User: The target is the cellobiose-specific IIA component of a Bacillota phosphotransferase system, and the binder is a nanobody, numbered sequentially along its chain.

Target: MEDNNQFSEENVKNTMNIILNAGDARDFISKALDDVANSNYDNAKENMKKANEKLVKAHRLQTKKIQEEAEGKPIQYSVLFTHAQDTLMTINTEYNLANHLIKIFEKRDCQCKGDLNEKK

Starting nanobody: QVQLVESGGGSVQAGGSLRLSCAASGVTDSIDIMGWFRQAPGKQREFVAAILVSYGATYYADSVKGRFTITRDNAKNTMYLQMDSLKPEDTAVYYCNAIILDSRGKETEYWGQGTQVTVSS

Predicted structure:
């Protein structure tokens, strides 16, 4: 009785926290891409570090929930978790793409400046 | 600006009923999740109920299952908590909560100021 009450409430709260941490990560990714647009690559990398910290928190909560389902613990309904998992995976893909974009544009900006210096 | 405003709180005898309302204003994007939390004096804020807006799925704390019902009026952008068979243990400040998804995919949490519910024996 008491275990089911605490377990069910904790699962809802943890699932909401997956969504909130993933959303925080997306905000930092957006800021990092704005930094890239302004050639502020150090700021972009700092914002990506902050995004990663939020994704680690969200992934920890996701892993805990997946392990509980694999152990056969009773779950009344998991549409909320499905929503949270979709949100997290989408933003994780955005994180990986943003890291690649930062590398691409930083390299191109460095090559452009180097080419100008060589044309003396 | 997003604002959440609770109403419908008050005093009632044990076994009675109350209906709380939460009106959301200033929402220019989609509401992802709406819900209710409560806090009794000297205790931590605890989850009561939530609705996942797009799917209509509802979730309840075990202590309120079968007694409380969360619903939403899409036309008025308002959420309700019907509280039946009230107990003195339900005495608390009830807070409306929403998680709102903007067009860039950021999820932001908003809280109302709370409404008092008092259940006397």
């Amino acid at each position: 009785m008491e275990d089911n009450n605490q377990f069910s409430e904790e699962n809802v709260k943890n699932t909401m926290n997956i969504i909130l941490n993933a959303g925080d990560a997306r905000d930092f990714i957006s800021k990092a891409l704005d930094d890239v647009a302004n050639s502020n690559y150090d700021n972009a990398k700092e914002n990506m570090k902050k995004a990663n910290e939020k994704l680690v928190k969200a992934h920890r909560l996701q892993t805990k929930k997946i392990q509980e389902e694999a152990e056969g613990k009773p779950i009344q309904y998991s549409v909320l978790f499905t929503h949270a998992q979709d949100t997290l995976m989408t933003i994780n893909t955005e994180y990986n793409l943003a890291n690649h974009l930062i590398k691409i544009f930083e390299k191109r900006d460095c090559q452009c400046k180097g080419d100008l210096n060589e044309k003396k | 600006q997003v604002q959440l405003v609770e109403s419908g709180g008050g005093s009632v005898q044990a076994g009675g009923s109350l209906r709380l309302s939460c009106a959301a204003s200033g929402v220019t994007d989609s509401i992802d999740i709406m819900g209710w939390f409560r806090q009794a004096p000297g205790k931590q804020r605890e989850f009561v109920a939530a609705i996942l807006v797009s799917y209509g799925a509802t979730y309840y704390a075990d202590s309120v299952k079968g007694r409380f019902t969360i619903t939403r009026d899409n036309a008025k952008n308002t959420m309700y908590l019907q509280m039946d068979s009230l107990k003195p243990e339900d005495t608390a400040v009830y807070y409306c909560n929403a998680i709102i998804l903007d067009s860039r995919g950021k999820e932001t949490e908003y809280w109302g100021q709370g409404t008092q519910v008092t259940v006397s024996s």

What does the site look like?

Expert: It is mostly helical. One stretch of the target presents hydrophobic Val12, Met16, Ile19 and Leu20, then Gly23, then polar Arg26, Asp27, Ser30 and Asp34. Another supplies Val79, Leu80, His83 and Thr87, while loops add Phe7 and Gln76 to Ser78. Every structure and binding outcome here comes from computation, with nothing measured.

User: What happens with alanine in place of Leu52, in CDR2?

Expert: Predicted binding is reduced. Leu52 rests against the target's Val79, Leu80 and His83, and with alanine the complex has no reliable pose. A methyl group is probably too small to cover that patch.

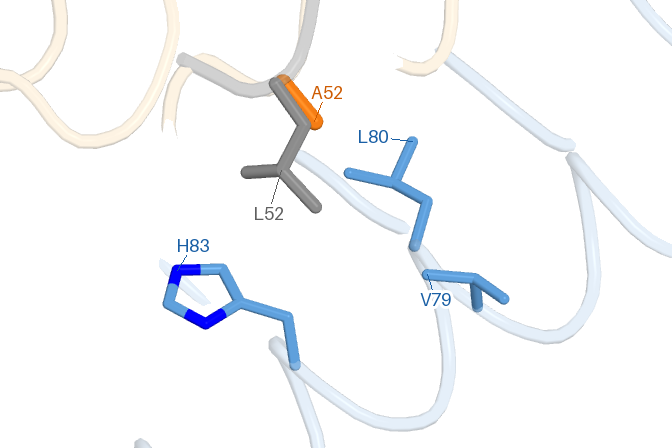
Alanine in place of Leu52 near Val79, Leu80 and His83, with the old side chain gray, the new one orange and target residues blue. The close-ups each come from a single predicted structure, whose polar contacts are dashed; the discussion ignores those that don't recur across predictions.

User: And aspartate in place of Ile99, in CDR3?

Expert: The modelled interaction gets much weaker. Ile99 lies on the target's Met16 and Leu20, whereas this candidate finds no dependable placement. Burying a charge against those oily side chains is likely to be costly.

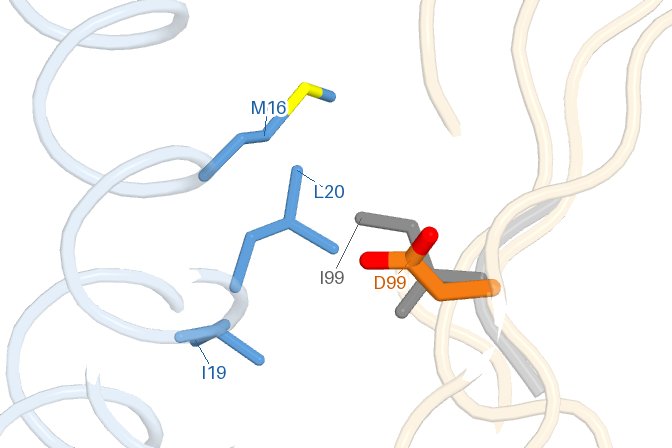
Aspartate in place of Ile99, overlaid on the earlier pose beside target Met16, Ile19 and Leu20.

User: What about proline in place of Gly105, also in CDR3?

Expert: It comes out far behind in the prediction. Gly105 only grazes the target's Gly23 and Arg26, yet the pose becomes uncertain with proline. The loop may need glycine's small size or backbone freedom here.

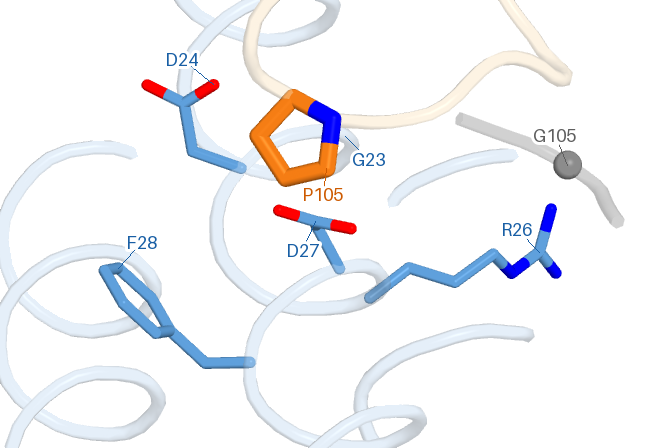
Proline in place of Gly105, overlaid on the earlier pose near target Gly23, Arg26 and Asp27.

User: How does tyrosine in place of Ser30, in CDR1, fare?

Expert: Predicted binding is essentially unchanged. Neither residue makes lasting contact with the target, so the ring has nothing evident to contribute. The starting nanobody remains the parent sequence, the best so far and the basis for further substitutions.

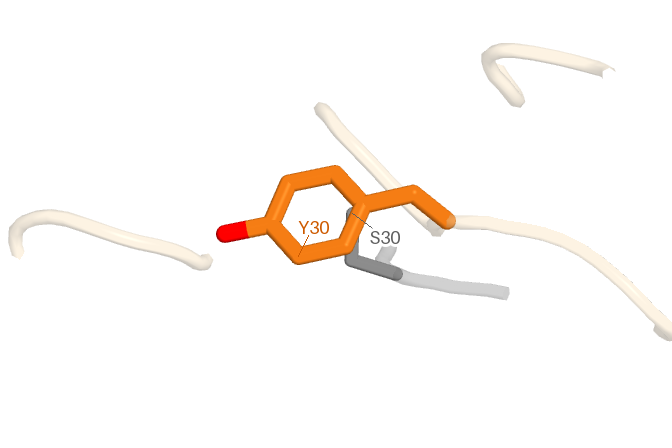
Tyrosine in place of the nanobody's Ser30, with no target residue near enough to draw.

User: What if glutamate goes in place of Asp32, phenylalanine in place of Ile99 and leucine in place of Arg104?

Expert: This candidate is predicted to bind more weakly. In the parent sequence, Asp32 of CDR1 touches and hydrogen-bonds to the target's His83, Ile99 covers Met16 and Leu20, and Arg104 of CDR3 brushes Arg26 and Asp27. The candidate has no trustworthy pose, and the loss cannot be assigned to one substitution.

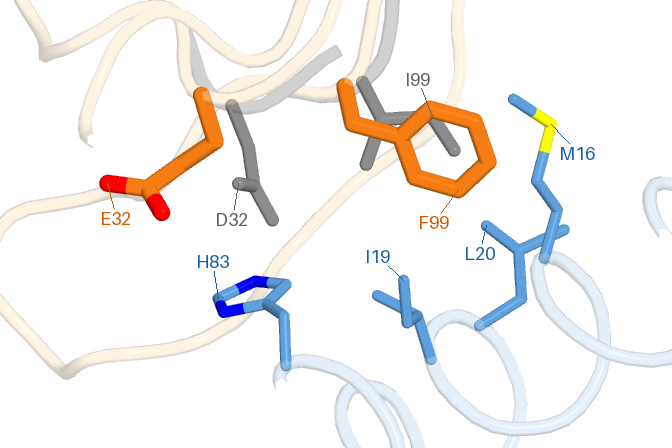
Phenylalanine in place of Ile99 and glutamate in place of Asp32, with target Met16, Ile19, Leu20 and His83.

User: And phenylalanine in place of Glu107, in CDR3?

Expert: The modelled interaction gets stronger. Glu107 lies against the target's Ile19 and Gly23, and phenylalanine keeps both contacts while also reaching Thr87. Glycine leaves an open spot on a helix, which plausibly suits a flat, nonpolar ring better than a carboxylate. This becomes the parent sequence.

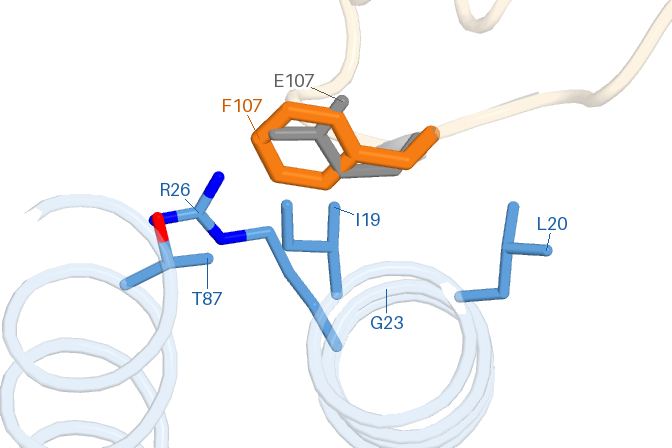
Phenylalanine in place of Glu107, near target Ile19, Gly23 and Thr87.

User: What does valine in place of that Phe107 do?

Expert: It reduces predicted binding. Valine keeps the target's Gly23 but loses Ile19 and Thr87, although the nanobody's Phe37 picks up Met16. Reach seems to matter as well as hydrophobicity, so Phe107 stays.

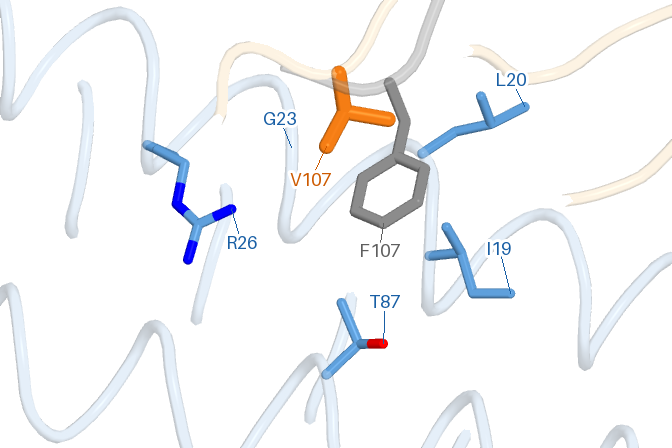
Valine in place of Phe107, near target Ile19, Gly23 and Thr87.

User: How about alanine in place of Ser54, in CDR2?

Expert: The prediction is about level. Position 54 has no consistent partner on the target before or after, so removing the hydroxyl appears to cost little. The substitution is not kept.

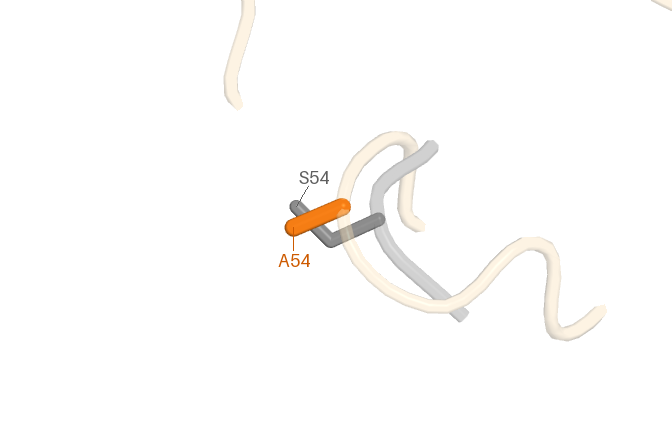
Alanine in place of Ser54, with no target residue close enough to show.

User: What about phenylalanine in place of Ile99, glutamine in place of Arg104 and aspartate in place of Gly105?

Expert: Predicted binding falls sharply. In the current parent sequence, Arg104 forms a salt bridge with the target's Asp27 and a hydrogen bond with Ser30, the Gly105 backbone hydrogen-bonds to Arg26, and Ile99 sits on Met16 and Leu20. No convincing pose survives. Trading a positive charge for a nearby negative one could be unfavorable beside Asp27, but the three effects cannot be separated.

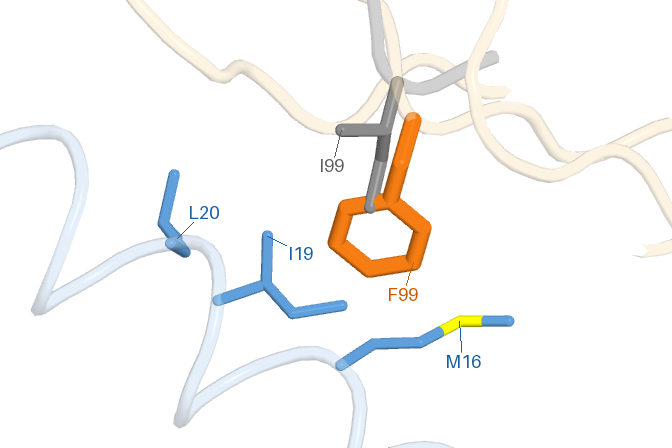
Phenylalanine in place of Ile99, with target Met16, Ile19 and Leu20.

User: And aspartate in place of Tyr59, in CDR2?

Expert: This candidate comes out ahead in the prediction. Tyr59 contacts the target's Phe7, Val12 and Leu80 and hydrogen-bonds to the Leu80 backbone. Aspartate gives up Val12 but adds contact with Ser78 and Val79, hydrogen-bonding to Ser78 and to the backbone of both Val79 and Leu80. A helix begins there, and its exposed backbone NH groups are likely good partners for a carboxylate.

The pose also shifts. Nanobody Ile33 gains the target's His83, Phe37 gains Val12, and Phe47 trades Glu9 for Phe7, while Leu52 loses Leu80. The nanobody's Glu46 also moves away from the like-charged Glu9. Asp59 is carried forward.

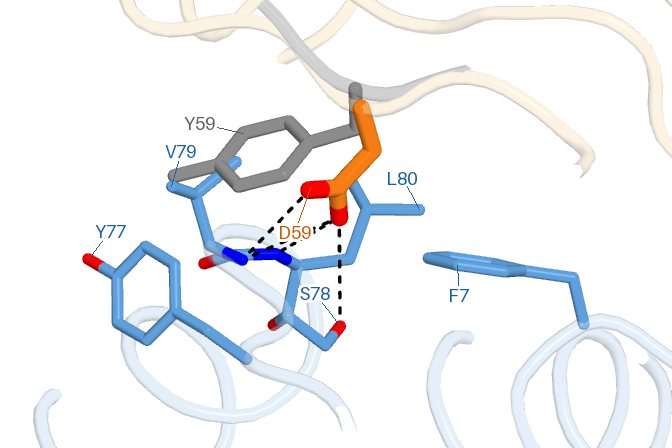
Aspartate in place of Tyr59, with the old binder overlaid on the new pose near target Phe7, Ser78, Val79 and Leu80.

User: What comes of isoleucine in place of Thr58, glutamine in place of Asn97 and lysine in place of Glu109?

Expert: Predicted binding is improved, though the contacts hardly explain why. Position 58 in CDR2 skims the target's Val79 either way. In CDR3, Gln97 just reaches Met16, where asparagine has no steady contact, and Lys109 leans on Leu20 as glutamate does. Lysine might suit the acidic residues along that target helix, but no substitution can take individual credit. All three join the parent sequence.

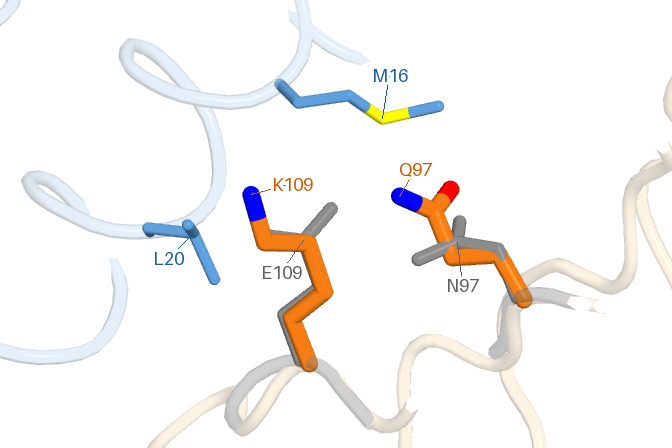
Lysine in place of Glu109 and glutamine in place of Asn97, with target Met16 and Leu20.

User: What about phenylalanine in place of Asp59?

Expert: It is predicted to bind much more weakly. The ring touches the target's Val79 and Leu80, but it loses Phe7 and Ser78 and makes none of aspartate's hydrogen bonds. The contacts that Ile33, Phe37 and Phe47 gain with Asp59 disappear, and Glu46 is back near the target's Glu9. This suggests that the polar bonds help set the whole pose.

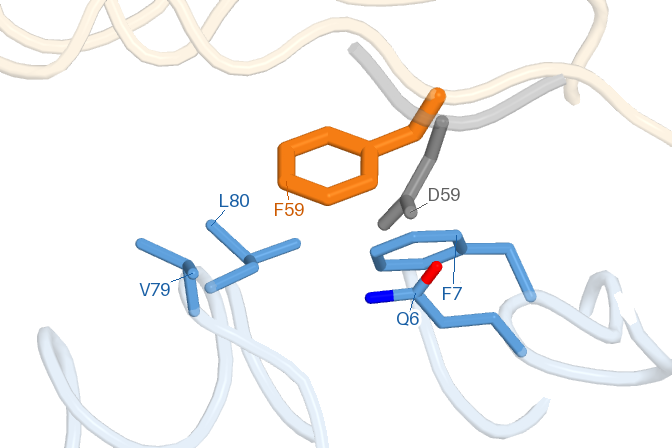
Phenylalanine in place of Asp59, with the old binder overlaid on the new pose near target Phe7, Val79 and Leu80.

User: And tryptophan in place of Leu101, tyrosine in place of Arg104 and arginine in place of Gly105?

Expert: The candidate falls far behind in the prediction. In the parent sequence's CDR3, Leu101 only grazes the target's Arg26, the Gly105 backbone bonds to it, and Arg104 pairs with both Asp27 and Asp34 while bonding to Ser30. With the substitutions, the placement is unresolved. Lost salt bridges, crowding and repulsion from Arg26 are all possible causes.

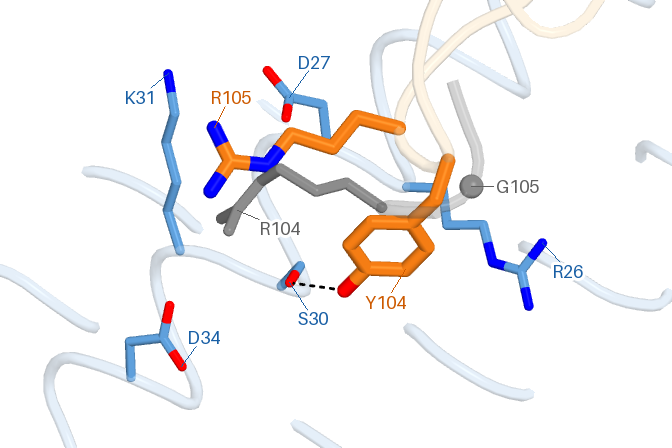
Arginine in place of Gly105 and tyrosine in place of Arg104, near target Arg26, Asp27, Ser30 and Asp34.

User: How does valine in place of Asp59 fare?

Expert: The modelled interaction is much weaker. Valine retains only the target's Phe7, with no hydrogen bonds to Ser78, Val79 or Leu80. Nanobody Ile33, Phe47 and Ala50 all lose Leu80, although Leu52 gains it and Tyr55 gains Val79 and His83. Since both a small and a large nonpolar residue fall short, aspartate's advantage probably lies in hydrogen bonding more than in size.

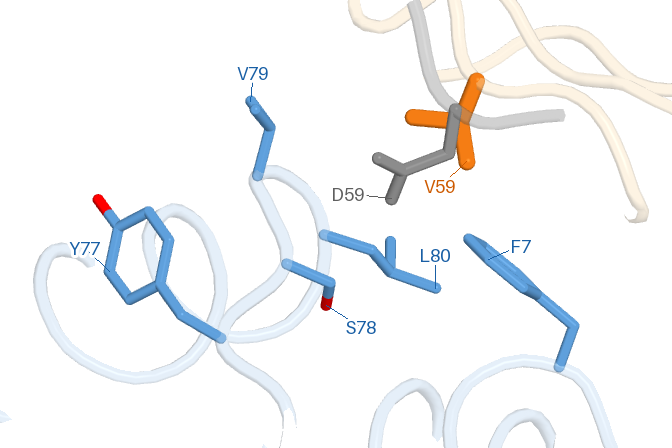
Valine in place of Asp59, near target Phe7, Ser78, Val79 and Leu80.

User: What if serine goes in place of Ala50, isoleucine in place of Gly105 and valine in place of Lys106?

Expert: Predicted binding is greatly reduced. In the parent sequence, Ala50 of CDR2 sits against the target's Leu80, Gly105 bonds to Arg26, and Lys106 lies along Asp27. The candidate yields no reliable pose. Replacing Gly105 again coincides with a large loss, though the other two substitutions may contribute.

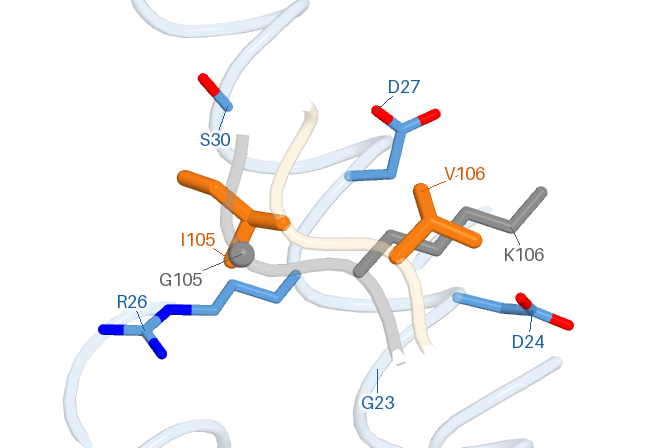
Valine in place of Lys106 and isoleucine in place of Gly105, near target Gly23, Arg26 and Asp27.

User: And glycine in place of Ala57, in CDR2?

Expert: Predicted binding stays about the same. Alanine's contact with the target's Val79 fades to a light touch, so that methyl group seems to matter little. The parent sequence keeps Ala57.

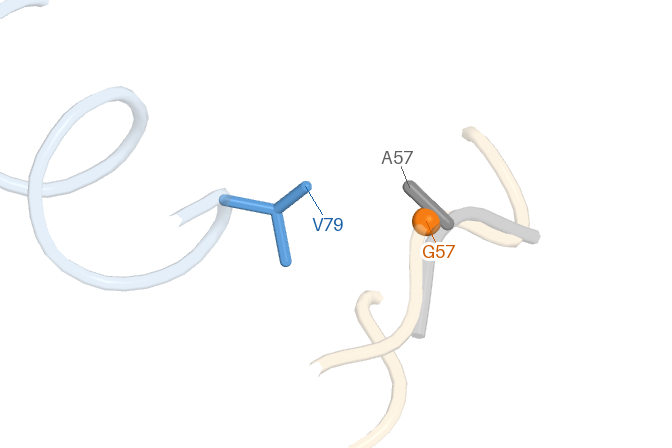
Glycine in place of Ala57, beside target Val79.

User: Which design is best overall?

Expert: It is the one carrying Ile58, Asp59, Gln97, Phe107 and Lys109. It comes out far ahead of the starting nanobody in the prediction, and its interface is modelled with confidence.

Final nanobody: QVQLVESGGGSVQAGGSLRLSCAASGVTDSIDIMGWFRQAPGKQREFVAAILVSYGAIDYADSVKGRFTITRDNAKNTMYLQMDSLKPEDTAVYYCQAIILDSRGKFTKYWGQGTQVTVSS

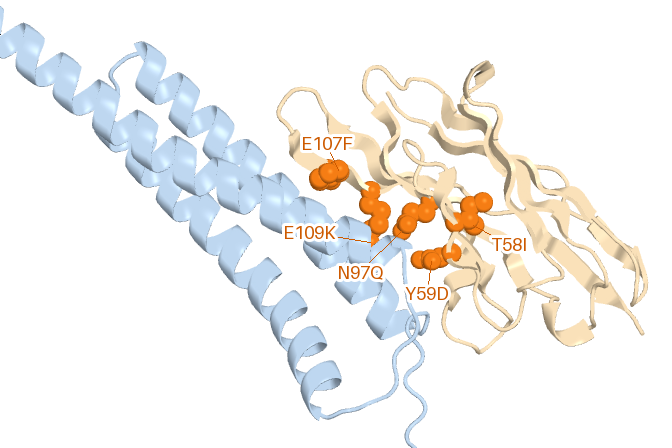
The whole final complex, with the target pale blue, the nanobody pale orange and side chains that differ from the start as orange spheres.

User: So what does this target want from a binder?

Expert: The predictions favor hydrophobic cover with a few well-placed polar groups. Aspartate at nanobody position 59 bonds to the target's Ser78 and the Val79 and Leu80 backbone, while phenylalanine at 107 spans Ile19, Gly23 and Thr87. Leu52 on the target's Val79 and His83, and Ile99 on Met16, supply nonpolar bulk, alongside the nanobody's Ile33, Phe37 and Phe47. Glycine is favored at 105, beside the target's Arg26. Arg104 pairs with the target's Asp27 and Asp34, and Asp32 bonds to His83, though neither is tested alone.

The single substitutions at nanobody positions 30, 54 and 57 make little difference. The predictions argue against shrinking Leu52 or Phe107, putting a negative charge at 99, replacing Gly105, or swapping Asp59 for a nonpolar side chain.